The target is a bacterial DUF5615 domain-containing protein.

Target sequence: MKFKIDENLPIEVAKLLQQVGYDAATVYEQNLAGTADQNIAVVCQTEERIVVTLDMDFADIRAYPPAEYPGIIVMRLKRQDKLHVMNIVNRWIKALPESTVAGQLWIVDERQIRIRGAT

Starting binder: PENPEYTVPIEDLEKFQKIAKKYKIDLDELVKVIKEFISDNPGKSFEEIMREAVKYFAKKYKMSEKDAEIIVKVLFPMVEAEFAKEEKEFKKSD

In silico complex, binder last:
Amino acid sequence: MKFKIDENLPIEVAKLLQQVGYDAATVYEQNLAGTADQNIAVVCQTEERIVVTLDMDFADIRAYPPAEYPGIIVMRLKRQDKLHVMNIVNRWIKALPESTVAGQLWIVDERQIRIRGAT
Amino acid sequence: PENPEYTVPIEDLEKFQKIAKKYKIDLDELVKVIKEFISDNPGKSFEEIMREAVKYFAKKYKMSEKDAEIIVKVLFPMVEAEFAKEEKEFKKSD
Repeated sequence: MKFKIDENLPIEVAKLLQQVGYDAATVYEQNLAGTADQNIAVVCQTEERIVVTLDMDFADIRAYPPAEYPGIIVMRLKRQDKLHVMNIVNRWIKALPESTVAGQLWIVDERQIRIRGAT
Repeated sequence: PENPEYTVPIEDLEKFQKIAKKYKIDLDELVKVIKEFISDNPGKSFEEIMREAVKYFAKKYKMSEKDAEIIVKVLFPMVEAEFAKEEKEFKKSD
């Protein structure tokens, strides 16, 4: 699986995914930091990368229909400090069946993953 | 017209990860098997299909039914969400 880590997440998130064996890149590595969310979304479509972000704008299925993307993972956390974010990421990265993420919106919080399809 | 919401507790996902590692199971194979159970049993409720899948996983991987229940509990919401997507695409192609 391939991932794009949005600028609002610690760059260490990409390292965690790489350690598990995934292909992960940050928006900083591609000079996408500070660009509009739509530009990042287009890059994710082109590169076939699952976007991982803290930005709830990506959870708007009218703006980002999940069926048009390789996958959208939005983390909706009560705390956004690096250690907390990394702890939560570490809890879900090891069990990602690729076929269940493609075309889906995952909203991840400290307790659960909510999955919303394209329809 | 919001999409249906399917939910997986993180605690159950963690149990699922440990079980899959213990039995060295390919996660995408598990998803494929559950999809086959749903496809092969039209007219059965998801509850009935889930019970049959639990027995199948327990036998195939020689795991307890309790462990198999965790696998099914985690994967069925993920597969249900995907089936809703596939059904829409199929109707468009007709």

Every structure and every effect on binding described here is computed, not measured.

## Variant 1

Problem: Do the binder mutations Ile10 to Leu, Glu82 to Ser and Lys85 to Asn tend to improve or spoil predicted binding?

Solution: They tend to improve it. In helix 1, Leu10 keeps the old contacts and adds target Ile113. In helix 4, Ser82 stays marginal, while Asn85 gains hydrogen bonds to target Gly103, Gln104 and Ala118. The credit cannot be divided. All three carry forward into the reference, the best design so far.

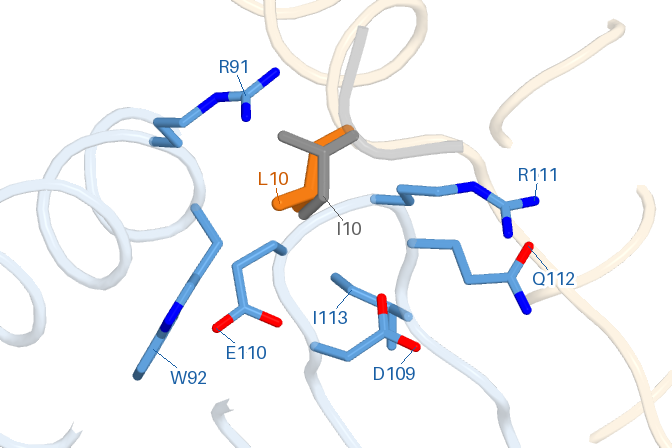
Ile10 to Leu, with the old side chain gray, the new one orange, and target residues, including Arg91 and Ile113, blue. In every panel, a dashed line is a polar contact in that particular model; the text goes by what most predictions agree on, which may be fewer bonds.

## Variant 2

Problem: Does Asp28 to Asn help or hurt predicted binding?

Solution: Neither. Asp28, in binder helix 2, hydrogen-bonds to target Ser99, whereas Asn only grazes target Glu98. Those bonds seem dispensable here. The reference stands.

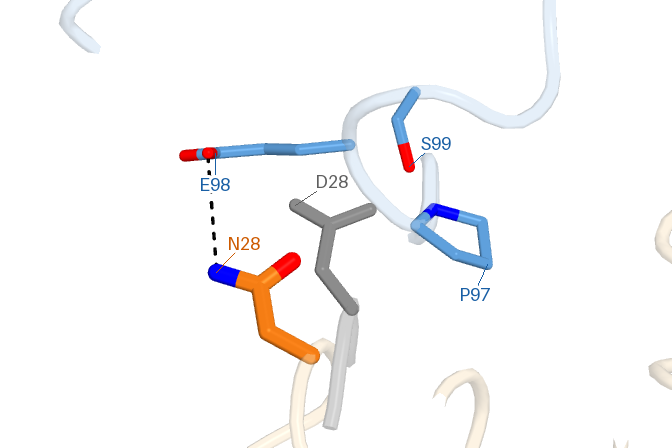
Asp28 to Asn beside target Pro97, Glu98 and Ser99.

## Variant 3

Problem: Is the Glu89 to Thr variant expected to bind worse?

Solution: No, about equally. Glu89, in binder helix 4, only brushes target Ala67, so little is lost when Thr makes no lasting contact. The reference keeps Glu.

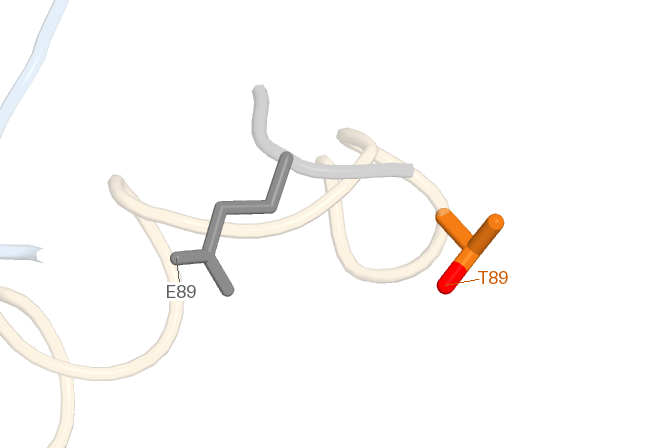
Glu89 to Thr, with the old binder overlaid on the new pose and no target residue near enough to draw.

## Variant 4

Problem: Do Leu10 to Ala, Leu75 to Gln and Ala81 to Arg reduce predicted binding?

Solution: Yes, greatly, so the reference stands. Ala10 keeps its backbone bond to target Arg111 but no longer reaches Gln112 or Ile113. In helix 4, Gln75 gains a hydrogen bond to target Ala95, and Arg81 trades target Ile115 for Gln104 and Gly117. Lost nonpolar packing may be responsible, though no mutation is isolated.

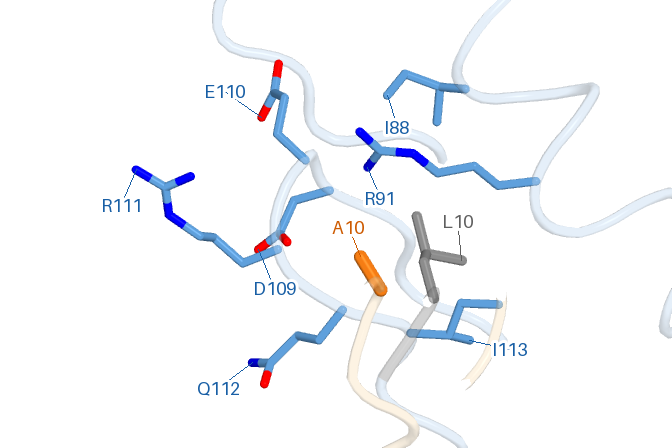
Leu10 to Ala near target Arg91, Arg111 and Ile113.

## Variant 5

Problem: Could Leu75 to Lys give the binder a tighter predicted hold?

Solution: No, a looser one, and Leu stays. Leu75 lightly touches target Pro97, while Lys hydrogen-bonds to the backbone of target Glu98. Elsewhere, packing against target Arg91 and Arg114 diminishes. A charged side chain may sit poorly here despite its new bond.

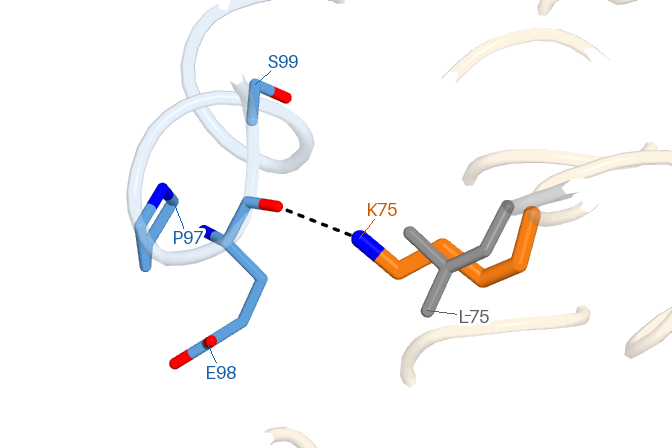
Leu75 to Lys beside target Pro97, Glu98 and Ser99.

## Variant 6

Problem: Does Lys88 to Val tend to improve or spoil modelled binding?

Solution: It seems to do neither. Lys88, in binder helix 4, rests against target Ala118 and Thr119, and Val lets go of both. The target's tail apparently contributes little. The reference is unchanged.

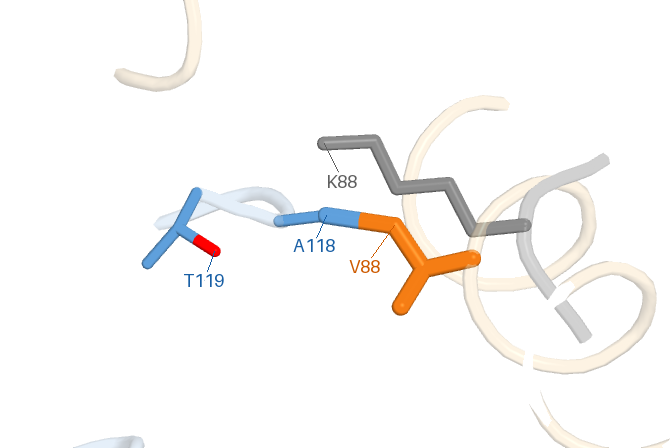
Lys88 to Val near target Ala118 and Thr119.

## Variant 7

Problem: Is Thr7 to Asn predicted to help or hurt?

Solution: Neither, so Thr stays. On the binder's strand, both side chains lie against target Gln112 and Arg114. Asn adds a hydrogen bond to Gln112, which may merely replace one to water.

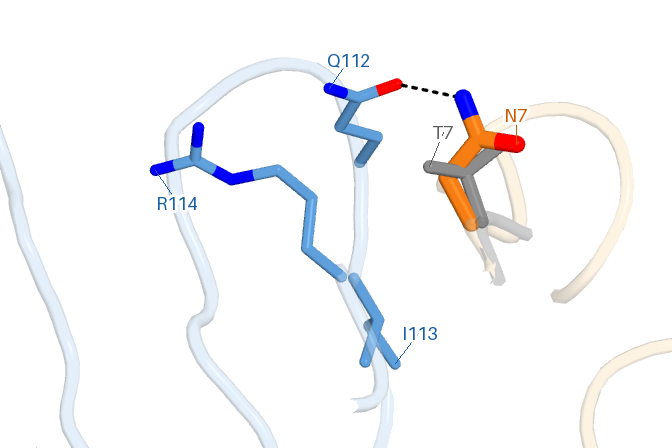
Thr7 to Asn beside target Gln112, Ile113 and Arg114.

## Variant 8

Problem: Is the Tyr6 to Phe variant predicted to bind worse?

Solution: No, about equally. This binder strand residue pairs with target Ile115 through backbone atoms, which needs no side-chain hydroxyl. The reference retains Tyr.

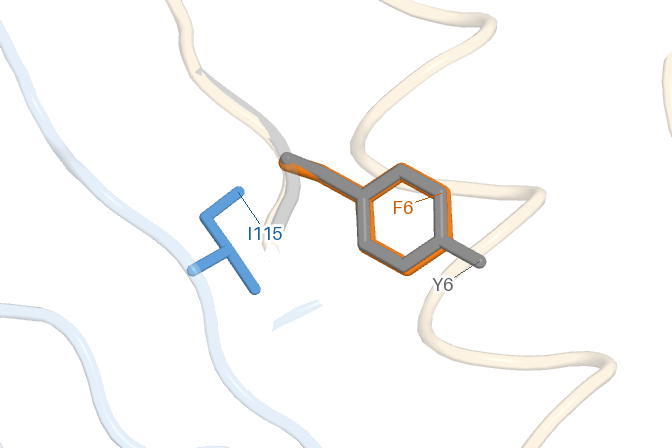
Tyr6 to Phe beside target Ile115.

## Variant 9

Problem: Do Tyr6 to Val and Leu27 to Trp reduce computed binding?

Solution: Yes, they reduce it, and neither is kept. Val6 preserves the backbone bond to target Ile115. In helix 2, Trp27 still meets target Ala95 and Pro97 but loses Leu96. Either its bulk or the missing ring at position 6 could be the cause.

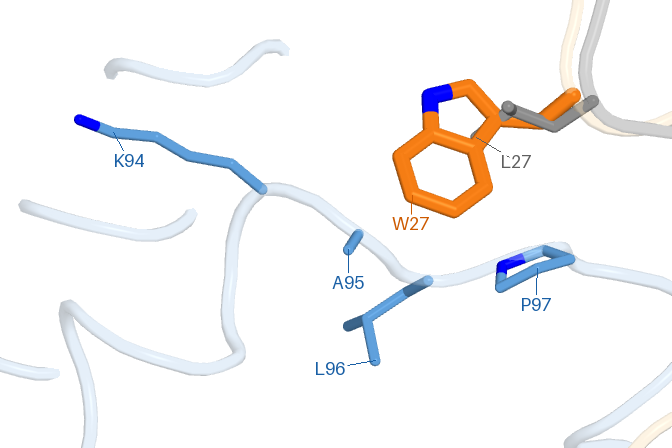
Leu27 to Trp against target Ala95, Leu96 and Pro97.

## Variant 10

Problem: Could Gln17 to Tyr tighten the modelled hold?

Solution: No, the hold stays similar. In binder helix 1, Tyr gives up hydrogen bonds to the backbone of target Trp92 and Ala95 but still leans on Lys94 and Ala95. New packing elsewhere may compensate. Gln remains.

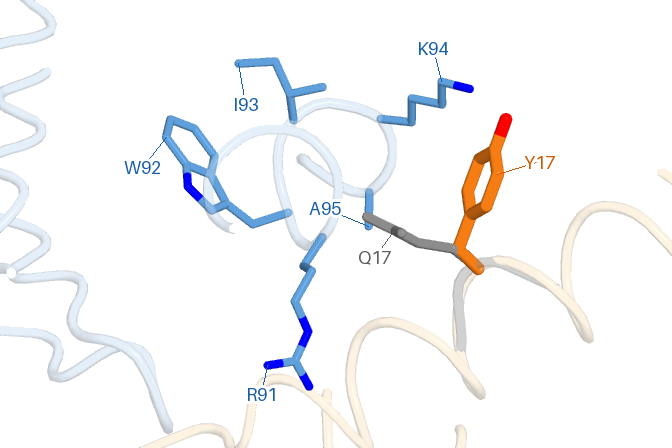
Gln17 to Tyr near target Trp92, Lys94 and Ala95.

## Variant 11

Problem: Are Glu5 to Lys and Met78 to Glu expected to improve or spoil binding?

Solution: They are expected to spoil it badly, and both are dropped. Lys5, in a binder loop, loses the salt bridge to target Arg114. Met78, in helix 4, nestles among target Pro97, Thr100, Trp106 and Ile115, whereas Glu holds none of them, and the binder shifts. That largely nonpolar patch probably disfavors a charge, though both mutations may contribute.

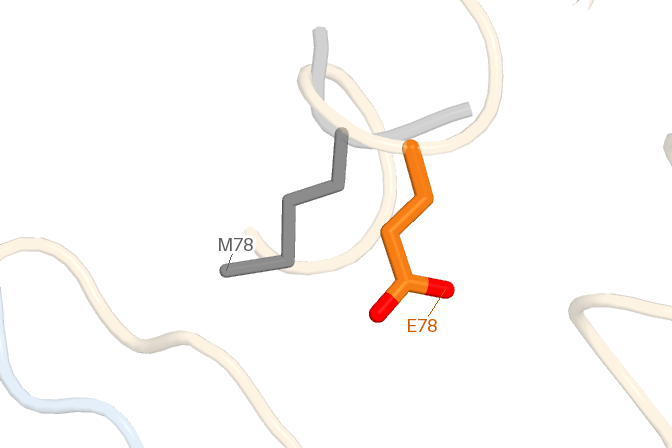
Met78 to Glu, with the old binder overlaid on the new pose and no target residue near enough to draw.

## Variant 12

Problem: Does Leu13 to Met help or hurt computed binding?

Solution: It helps, and Met13 joins the reference. In helix 1, Leu contacts target Trp92, while Met reaches Ile113 too. Binder Leu10 meanwhile exchanges target Gln112 and Ile113 for Ile88 and Trp92. The longer, flexible side chain plausibly fills this hydrophobic patch better.

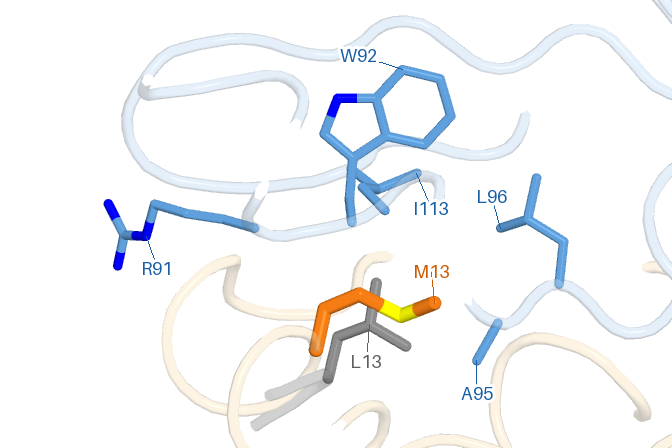
Leu13 to Met near target Trp92, Leu96 and Ile113.

## Variant 13

Problem: Is a variant with Glu5 to Phe, Glu14 to Gly and Asp28 to Thr expected to bind worse?

Solution: Yes, worse, so the reference stands. Phe5 gains packing along target Arg114 to Arg116, but Gly14 forfeits the salt bridge to target Arg91, and Thr28 releases target Pro97 to Ser99. Glycine may also destabilize helix 1. These effects cannot be separated.

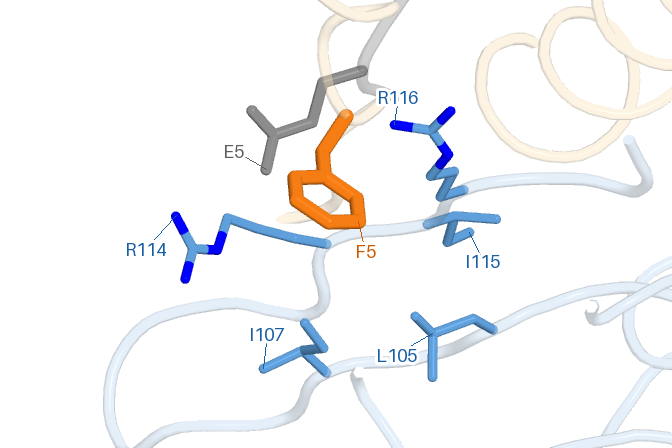
Glu5 to Phe beside target Arg114, Ile115 and Arg116.

## Variant 14

Problem: Do Val79 to Ala and Phe83 to Leu reduce predicted binding?

Solution: No, they increase it, and both enter the reference. Neither helix 4 position touches the target consistently, before or after, so contacts do not explain the gain. Smaller side chains might let the helix settle differently.

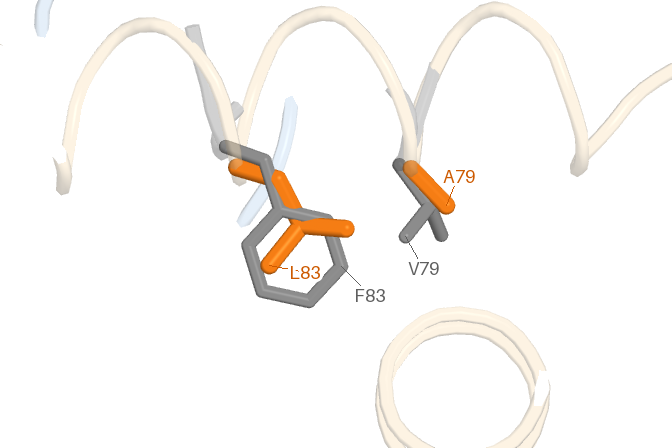
Val79 to Ala and Phe83 to Leu, with no target residue near enough to draw.

## Variant 15

Problem: Could Phe16 to Val give a tighter predicted hold?

Solution: No, a looser one. Phe16, in binder helix 1, rests on target Ala95, and Val loses that contact. It is probably too short, and its branching suits helices less well. Phe stays.

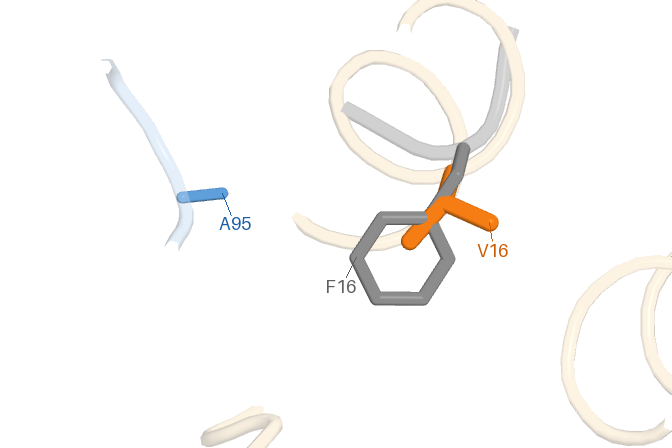
Phe16 to Val near target Ala95.

## Variant 16

Problem: Do Tyr6 to Leu, Gln17 to Trp and Leu75 to Tyr tend to improve or spoil modelled binding?

Solution: They spoil it severely, and none is kept. Leu6 maintains strand pairing. Trp17 loses hydrogen bonds to the backbone of target Asn90, Arg91, Ile93 and Lys94, touching only Lys94. Tyr75 gains a hydrogen bond to target Ala95 and contact with Pro97. Since Tyr17 is tolerated in an earlier reference, crowding by the new rings may matter more than the lost bonds.

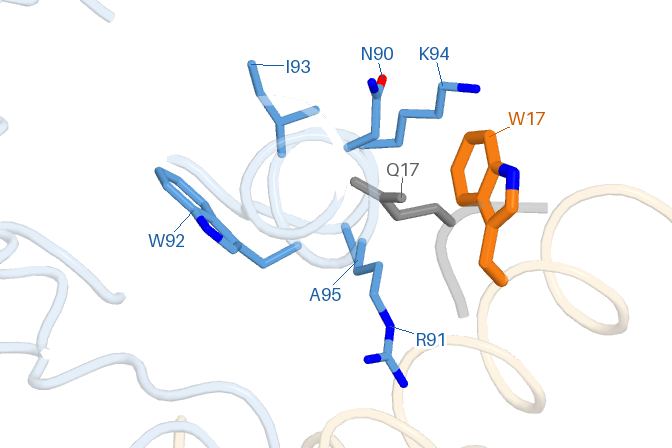
Gln17 to Trp beside target Asn90 through Ala95.

## Variant 17

Problem: Do Val8 to Leu, Asp28 to Tyr and Ser82 to Glu help or hurt predicted binding?

Solution: They hurt greatly, leaving the reference unchanged. Leu8 keeps its backbone bond to target Ile113, Tyr28 loses target Pro97 to Ser99, and Glu82 bonds to target Thr119. The binder shifts, and its Met13 leaves target Trp92. Added bulk may displace it, but no single cause is established.

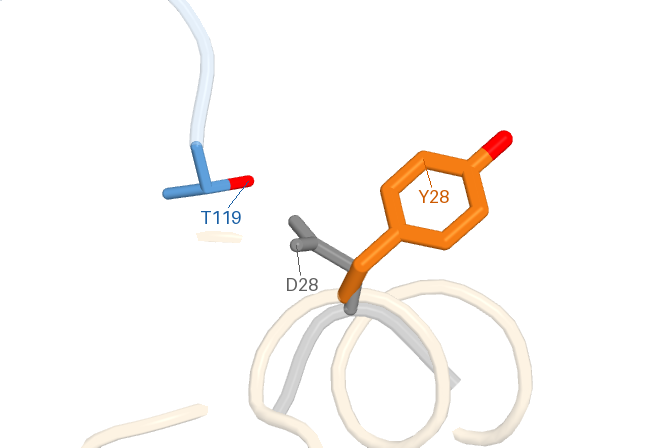
Asp28 to Tyr, with the old binder overlaid on the new pose and target Thr119 drawn.

## Variant 18

Problem: Is the Ala81 to His variant expected to bind worse?

Solution: Yes, worse, so Ala stays. Ala81 bonds through its backbone to target Gln104. His also bonds to Gln104, but binder Met78 loses target Pro97, suggesting that the larger side chain nudges helix 4 aside.

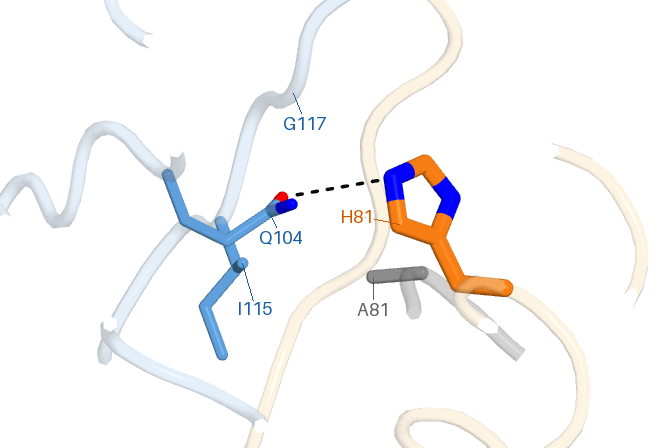
Ala81 to His near target Gln104, Ile115 and Gly117.

## What the predictions favor

The best design carries Leu10, Met13, Ala79, Ser82, Leu83 and Asn85, and is predicted to bind far better than the start, with a confidently modelled interface.

Final binder: PENPEYTVPLEDMEKFQKIAKKYKIDLDELVKVIKEFISDNPGKSFEEIMREAVKYFAKKYKMSEKDAEIIVKVLFPMAEASLANEEKEFKKSD

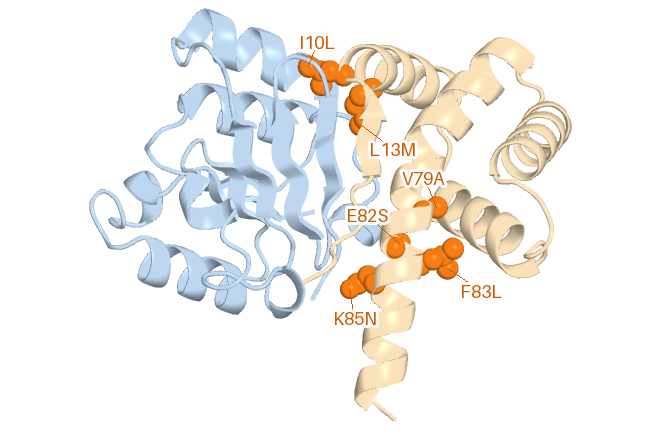
The final complex, with the target pale blue, the binder pale orange and side chains that differ from the start as orange spheres.

The predictions favor a binder strand whose positions 6 and 8 pair with the backbone of target Ile115 and Ile113, surrounded by nonpolar packing. Binder Leu10 and Met13 cover target Ile88, Trp92 and Ile113. Binder Phe16, Leu27 and Val31 cover target Ala95 and Pro97, and binder Met78 reaches target Trp106 and Ile115.

They also appear to favor acidic binder residues at 5 and 14, facing target Arg114 and Arg91, though neither is tested alone. Binder Gln17 and Asp28 bond to the target's backbone, but tolerate Tyr and Asn respectively. Helix 4 does best with a small residue at 81 and with Ala79 and Leu83 together.

They disfavor shortening binder position 16 and, judging partly or wholly from combined mutations, shrinking 10, charging 78, enlarging 27 or 28, and placing polar groups at 75. An added hydrogen bond alone is no reliable route to better predicted binding.